# Nanobody variants against the PDZ domain of human PDZ and LIM domain protein 3

Target, the PDZ domain of PDZ and LIM domain protein 3: MPQTVILPGPAPWGFRLSGGIDFNQPLVITRITPGSKAAAANLCPGDVILAIDGFGTESMTHADAQDRIKAAAHQLCLKIDRGE

Starting nanobody, numbered sequentially along the chain: QVQLVESGGGSVQAGGSLRLSCAASGSLSGFVYTAWFRQAPGKGREGVAVIGYGTEYRDAVKGRFTISQDNAKNTLYLQMNSLKPEDTAMYYCAASFESDVDSNDFAPEDYDYWGQGTQVTVSS

Predicted starting complex, target first:
């Protein structure tokens, strides 16, 4: 079930990601830094990012996703699918 | 598991050129980052050039070094021109399937796969 996760700004956020349309793979959170904002927000490895601040990810390259995450200032809003 | 093996190092006079190669045992096309790092004696490992969102270079090598990748041959290259004595270091090939959203691409801890290194020595 998709869910919305809000990280309070500013960066650092505390996660790593893989994928993007340039790799023909979904954008997936691969690691969570212990003690980070991502950890406090219960983001988990394996979470698929469906949207970043309201922008759908299905046509984003890896770089597009990074750019939108870097543009987040007061908060970062992620729509995720945990598949479980 | 991908194995990375560097070659092409050697000794050269200042102003000379070398071309480093990094052969991968698996496909390079799946990595979000491929990179060259270097380490001089007594110093930390530092990023030199990265292929990621685009191509990024350490300021000290801009205009002199060119990183490139041949996915058909699973080989990463570093063309080094106008070499200087301060370029003397052990050069390492590195790669990662993921990026850290908070750091730049030059952080060694962001790379999961590493070669053994090839020595470059530039004499004055």
């Amino acid at each position: 079930m998709p869910q919305t996760v809000i990280l309070p700004g500013p960066a650092p956020w505390g996660f790593r990601l893989s994928g993007g349309i340039d790799f023909n793979q979904p954008l997936v959170i691969t690691r969570i830094t212990p003690g980070s904002k991502a950890a406090a927000a219960n983001l988990c490895p394996g979470d698929v990012i469906l949207a970043i601040d309201g922008f759908g990810t299905e046509s984003m390259t890896h770089a597009d996703a990074q750019d939108r995450i870097k543009a987040a200032a007061h908060q970062l809003c992620l729509k995720i699918d945990r598949g479980e | 598991q991908v194995q990375l093996v560097e070659s092409g190092g050697g000794s050269v006079q200042a102003g000379g050129s070398l071309r480093l190669s990094c052969a991968a045992s698996g496909s390079l096309s799946g990595f979000v980052y491929t990179a060259w790092f270097r380490q001089a004696p007594g110093k930390g490992r530092e990023g030199v050039a990265v292929i990621g969102y685009g191509t990024e270079y350490r300021d000290a090598v801009k205009g002199r070094f060119t990183i490139s990748q041949d996915n058909a041959k699973n080989t990463l290259y570093l063309q080094m021109n106008s070499l200087k004595p301060e370029d003397t270091a052990m050069y390492y090939c590195a790669a990662s399937f993921e990026s850290d959203v908070d750091s730049n691409d030059f952080a060694p801890e962001d790379y999961d796969y590493w070669g053994q290194g090839t020595q470059v020595t530039v004499s004055s």

All structures here were computed rather than measured, so every effect on binding is a prediction.

## V to G at position 101

In the starting design, the first template, CDR3 residue V101 nestled against the target's W13, F15, L17 and I69 and hydrogen bonded to F15, backbone to backbone. Glycine was predicted to weaken binding greatly and was not kept. The complex could no longer be modelled reliably, probably because glycine left that hydrophobic pocket empty and loosened the loop.

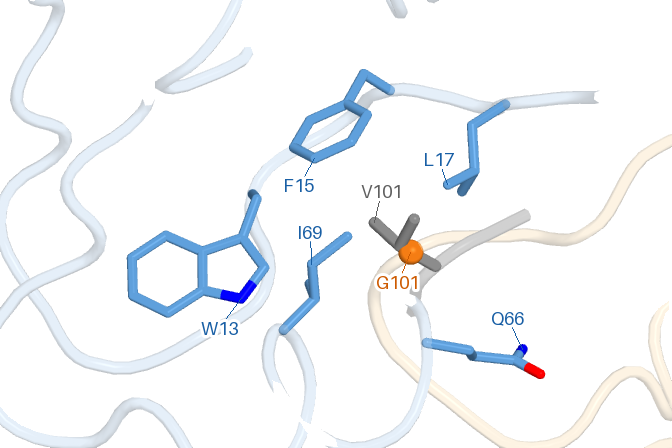
V to G at position 101, with the old side chain gray, the new one orange, and target residues W13, F15, L17, Q66 and I69 blue. Each close-up shows one of several predicted models, with close polar atoms joined by dashes; the text goes by what most predictions agree on, which may be fewer bonds.

## D to E at position 110

The backbone of D110, in CDR3, hydrogen bonded to the target's R16. The change was predicted to be harmless but no help, and the template stayed. E110 only grazed R16, which suggested that the original bond mattered little.

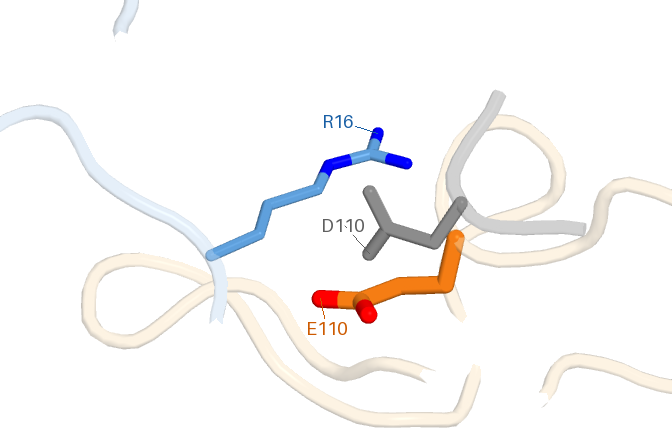
D to E at position 110, beside target R16.

## S to L at position 99

CDR3 residue S99 paired its backbone with target strand residue L17, hydrogen bonded to helix residues H62 and Q66, and rested against H62. Leucine was expected to reduce affinity sharply and was dropped. No dependable binding arrangement emerged. A bulky side chain without a hydroxyl likely fitted poorly in this polar spot between strand and helix.

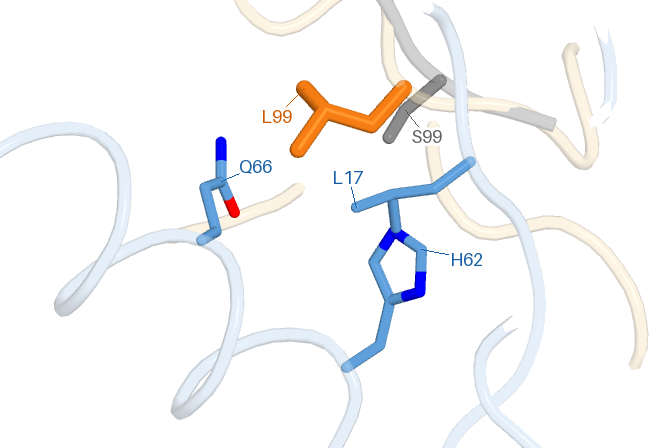
S to L at position 99, with target L17, H62 and Q66.

## D to I at position 100

D100, in CDR3, lay against the target's R16. Isoleucine was predicted to be very harmful, so aspartate remained. The model gave no trustworthy placement for the nanobody. Losing a negative charge beside the arginine, or altering the loop's shape, may have been responsible.

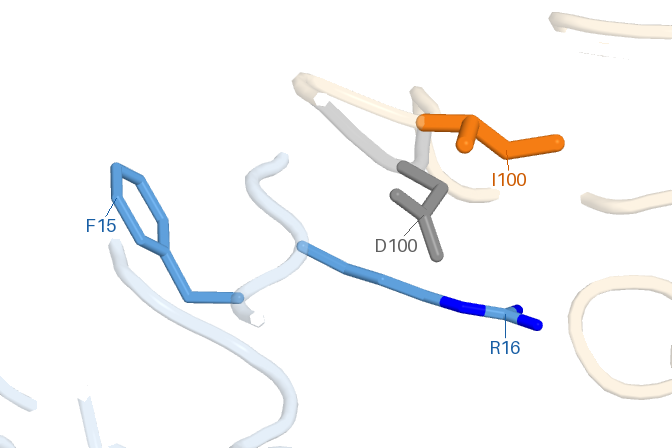
D to I at position 100, near target F15 and R16.

## G to S at position 30 and F to M at position 106

G30 in CDR1 brushed the target's F23, while F106 in CDR3 had no consistent target contact. The pair was predicted to strengthen binding and became the template. S30 still only brushed F23 and M106 made no lasting contact, but the backbone of the nanobody's S103 gained a hydrogen bond to target K70. The loops may have settled differently, though neither change could be credited alone.

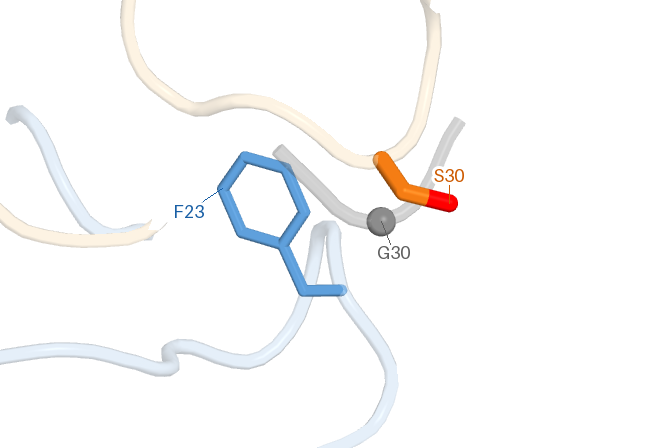
G to S at position 30, beside target F23.

## V to P at position 32 and F to P at position 97

V32 in CDR1 leaned on the target's F23 and H62, and F97 in CDR3 skimmed its L17 and S18. Together, the prolines were expected to reduce affinity, and the template stood. Both kept the old contacts, while the nanobody's Y53 shifted from target A63 to Q66. Proline restricts the backbone, so either might have strained its loop.

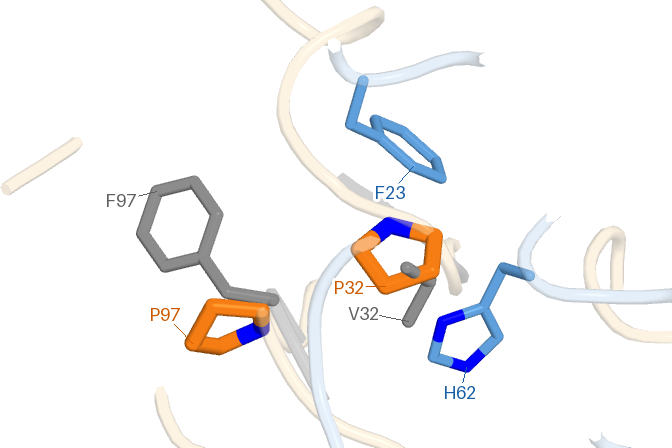
V to P at position 32 and F to P at position 97, with target F23 and H62.

## D to G at position 100 and D to S at position 112

In CDR3, D100 touched the target's R16 and D112 formed a salt bridge with its R31. This variant was predicted to be harmful and was set aside. G100 traded R16 for a backbone hydrogen bond to target Q66, and S112 had no regular contact. The nanobody also lost S99's packing against H62 and S103's bond to K70. A more flexible CDR3 was a plausible cause, but the changes were not separated.

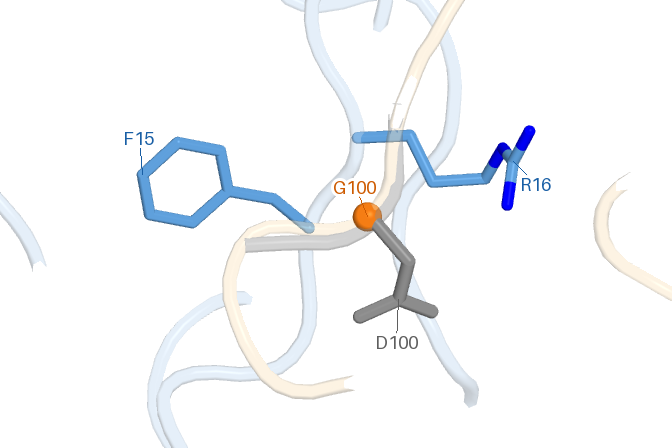
D to G at position 100, near target F15 and R16.

## V to H at position 101

The template's V101 occupied the pocket lined by target W13, F15, L17 and I69. With histidine, binding was predicted to weaken severely, and valine stayed. The modelled complex was too uncertain to read. A larger, polar ring probably suited neither the pocket's size nor its oily lining.

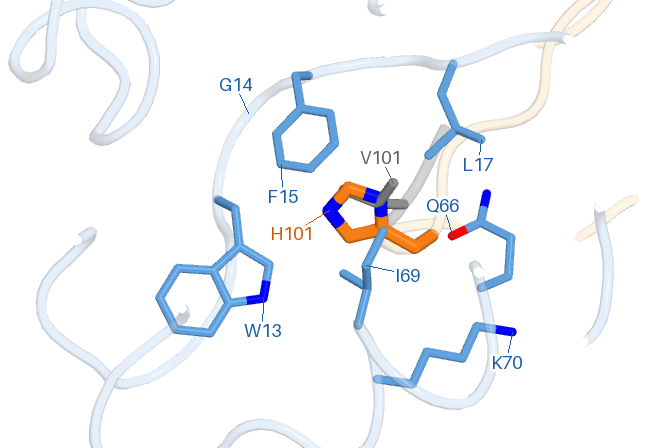
V to H at position 101, among target W13, F15, L17, I69 and their neighbors.

## D to M at position 102

CDR3 residue D102 sat against the target's P12 and W13 and hydrogen bonded to the backbone of W13 and G14. Methionine was expected to reduce affinity greatly and was not adopted. It touched target A11, P12, W13 and K70 but lost the hydrogen bonds. Elsewhere, the nanobody's Y33 gained a bond to Q66, and S99 lost its packing against H62. PDZ domains typically hold a peptide's terminal carboxylate in this loop, and aspartate likely imitated that group as methionine could not.

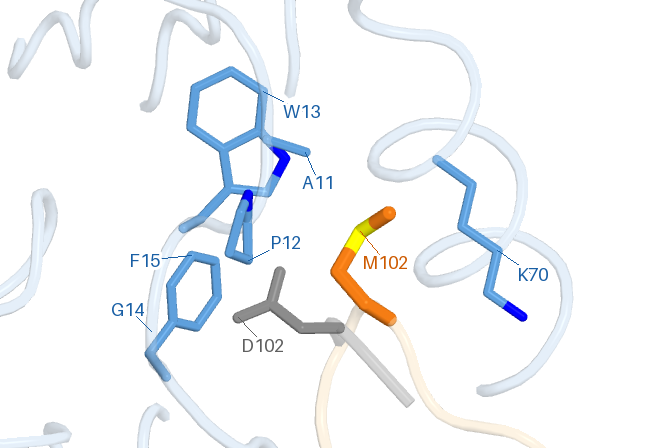
D to M at position 102, with target residues A11 through F15 and K70.

## V to W at position 101

V101 filled the hollow beside target F15 and I69 while pairing with F15's backbone. Tryptophan was predicted to be highly harmful, leaving the template as it was. No credible pose was found. Although hydrophobic, the indole ring was probably much too large.

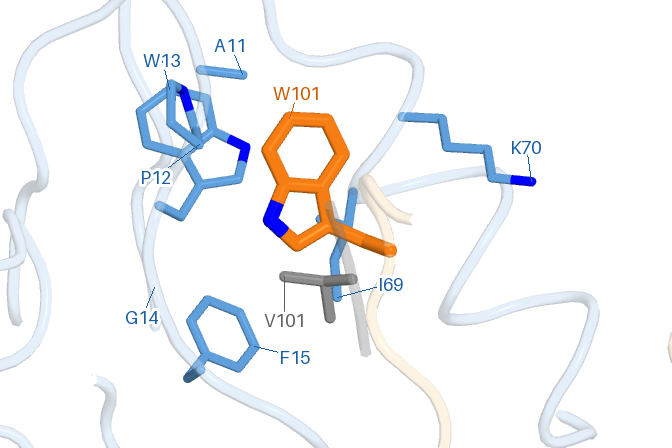
V to W at position 101, with target residues including W13, F15, I69 and K70.

## S to G at position 29 and D to L at position 100

S29 in CDR1 made only glancing contact with target F23, and D100 lay alongside target R16. A large loss of affinity was expected from the pair, which was discarded. The nanobody could not be placed with confidence. The resemblance to the isoleucine variant pointed to position 100, though G29 may have contributed.

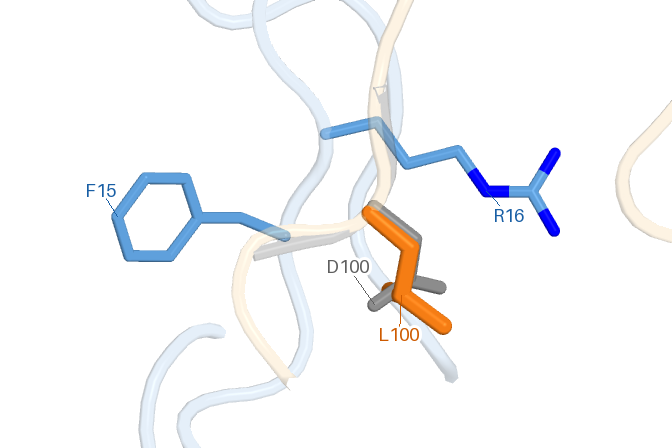
D to L at position 100, near target F15 and R16.

## D to V at position 110

In the current template, D110 made only faint contact with the target's R16. Valine was expected to enhance affinity and was carried forward. Its own contact with R16 was equally faint. The nanobody's Y33 gained a hydrogen bond to target Q66, while S103 lost its bond to K70. That exchange did not clearly explain the gain, which may have come from CDR3's shape.

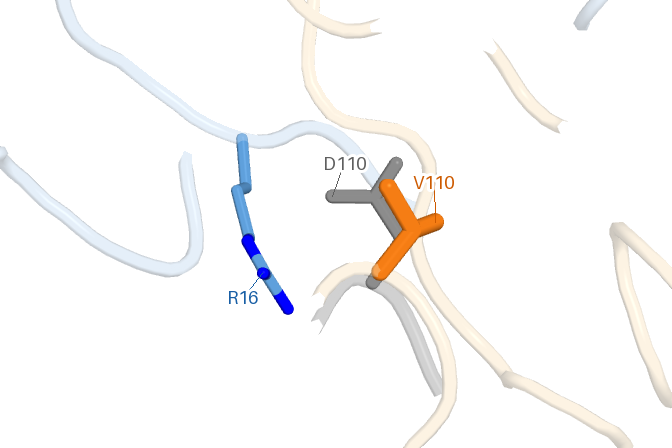
D to V at position 110, beside target R16.

## F to Y at position 31 and S to T at position 99

F31 in CDR1 grazed the target's F23, and S99 hydrogen bonded to its L17, H62 and Q66. The combination was predicted to weaken binding markedly and was not retained. Both new residues kept the old contacts, although the nanobody's Y33 lost its bond to Q66. Threonine's extra methyl may have crowded the site, but the contacts did not account for so large an effect.

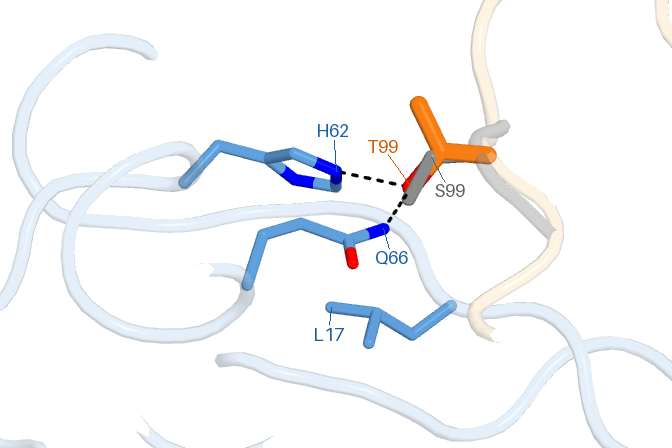
S to T at position 99, with target L17, H62 and Q66.

## Y to H at position 53 and D to L at position 112

Y53 in CDR2 rested on target helix residues A63 and D67 and hydrogen bonded to D67. D112 formed its salt bridge with target R31. These changes were predicted to be helpful, and both entered the template. H53 kept only A63, L112 lightly touched R16 and R31, and the nanobody's E98 stopped packing against R31 while retaining their salt bridge. The contacts offered no explanation for the gain, but the lost interactions appeared dispensable.

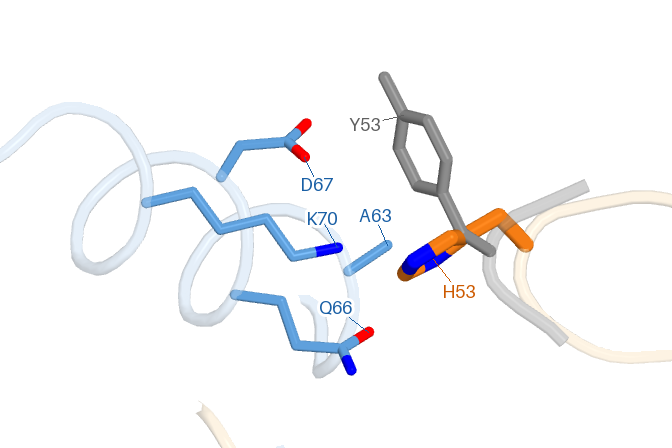
Y to H at position 53, near target A63, Q66, D67 and K70.

## S to T at position 99 and V to Y at position 101

S99 linked the target's L17, H62 and Q66, and V101 sat among its W13, F15, L17 and I69. Affinity was expected to fall steeply with this pair, so the template held. T99 kept the hydrogen bonds but leaned on Q66 instead of H62. Y101 retained the backbone bond, lost W13 and extended to Q66 and K70, while the nanobody's E98 picked up target S18. Either enlarged side chain could have disturbed the fit in the groove.

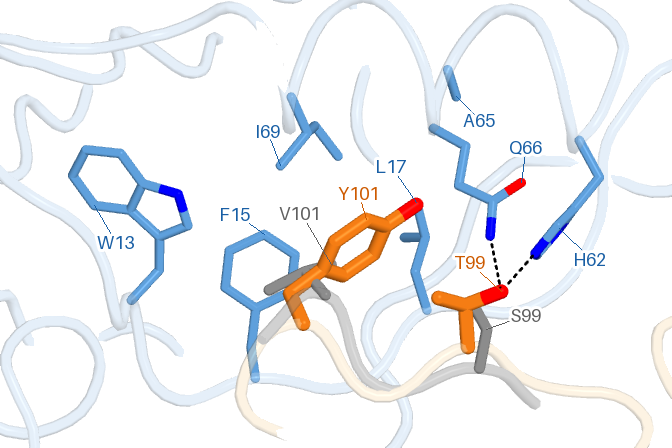
S to T at position 99 and V to Y at position 101, with target residues including F15, L17, H62, Q66 and I69.

## Y to I at position 33 and V to L at position 101

Y33 in CDR1 hydrogen bonded to target Q66, and V101 held the hydrophobic pocket. The variant was predicted to be very harmful and was left behind. I33 had no stable contact. L101 touched target F15, Q66 and I69 but lost W13, L17 and the backbone bond to F15, while the nanobody's H53 gained a bond to D67. Leucine apparently seated less well than valine, although losing Y33 may also have mattered.

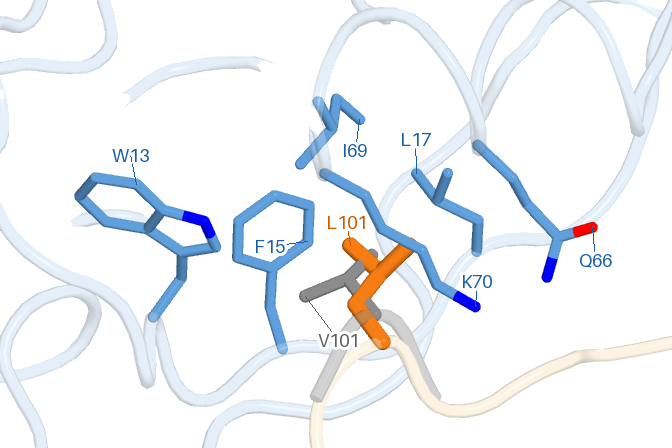
V to L at position 101, among target W13, F15, L17, Q66, I69 and K70.

## F to Y at position 97

The nanobody's F97 lightly touched target L17 and S18. Tyrosine was predicted to leave binding essentially unchanged, and the template kept phenylalanine. Y97 made the same marginal contacts, so its hydroxyl seemingly added nothing.

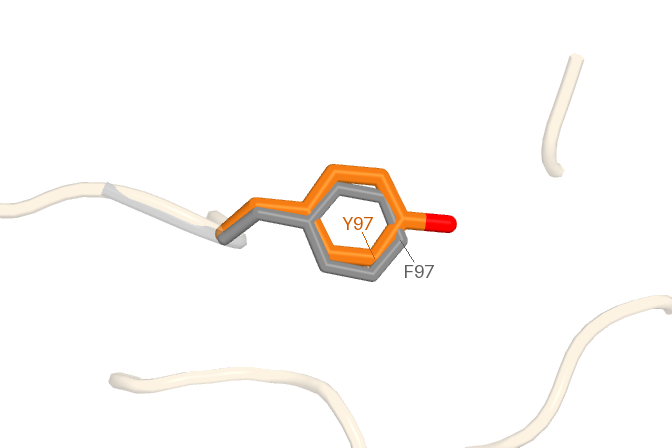
F to Y at position 97, with no target residue close enough to be drawn.

## The final design

The best design carried G to S at position 30, Y to H at position 53, F to M at position 106, D to V at position 110 and D to L at position 112. Its interface was modelled with confidence, and it was predicted to bind far more strongly than the starting nanobody.

Final sequence: QVQLVESGGGSVQAGGSLRLSCAASGSLSSFVYTAWFRQAPGKGREGVAVIGHGTEYRDAVKGRFTISQDNAKNTLYLQMNSLKPEDTAMYYCAASFESDVDSNDMAPEVYLYWGQGTQVTVSS

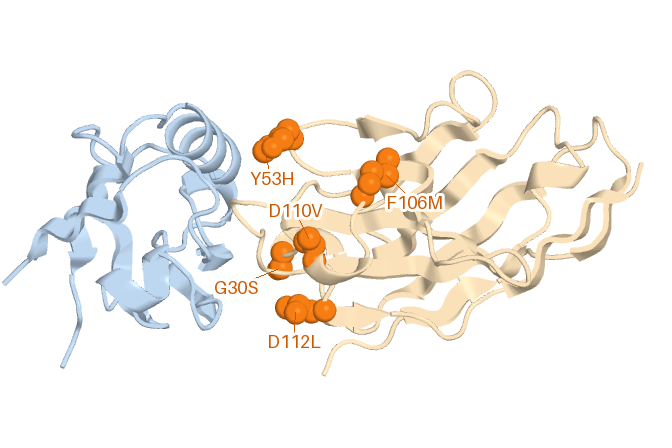
The final complex, with the target pale blue, the nanobody pale orange and the side chains that differ from the start as orange spheres.

## What the predictions favored

The models placed CDR3 residues 98 to 102 at the heart of the interface. They favored small, polar serine at 99 for target H62 and Q66, and compact, hydrophobic valine at 101 for the pocket of W13, F15, L17 and I69. Aspartate was preferred at 100, which formed a salt bridge with target R16 in the final model, and at 102, which bonded to the backbone of W13 and G14. E98, never varied, bridged target R16 and R31 and hydrogen bonded to T30.

Around this core, the nanobody's V32 met target F23 and H62, Y33 bonded to Q66, H53 touched A63, and the backbone of E109 bonded to R16. Predicted gains came from the periphery, where positions 110 and 112 did not need to be acidic.

The predictions argued against enlarging residue 99, shrinking or enlarging residue 101, removing the carboxylate at 100 or 102, and introducing prolines together at 32 and 97.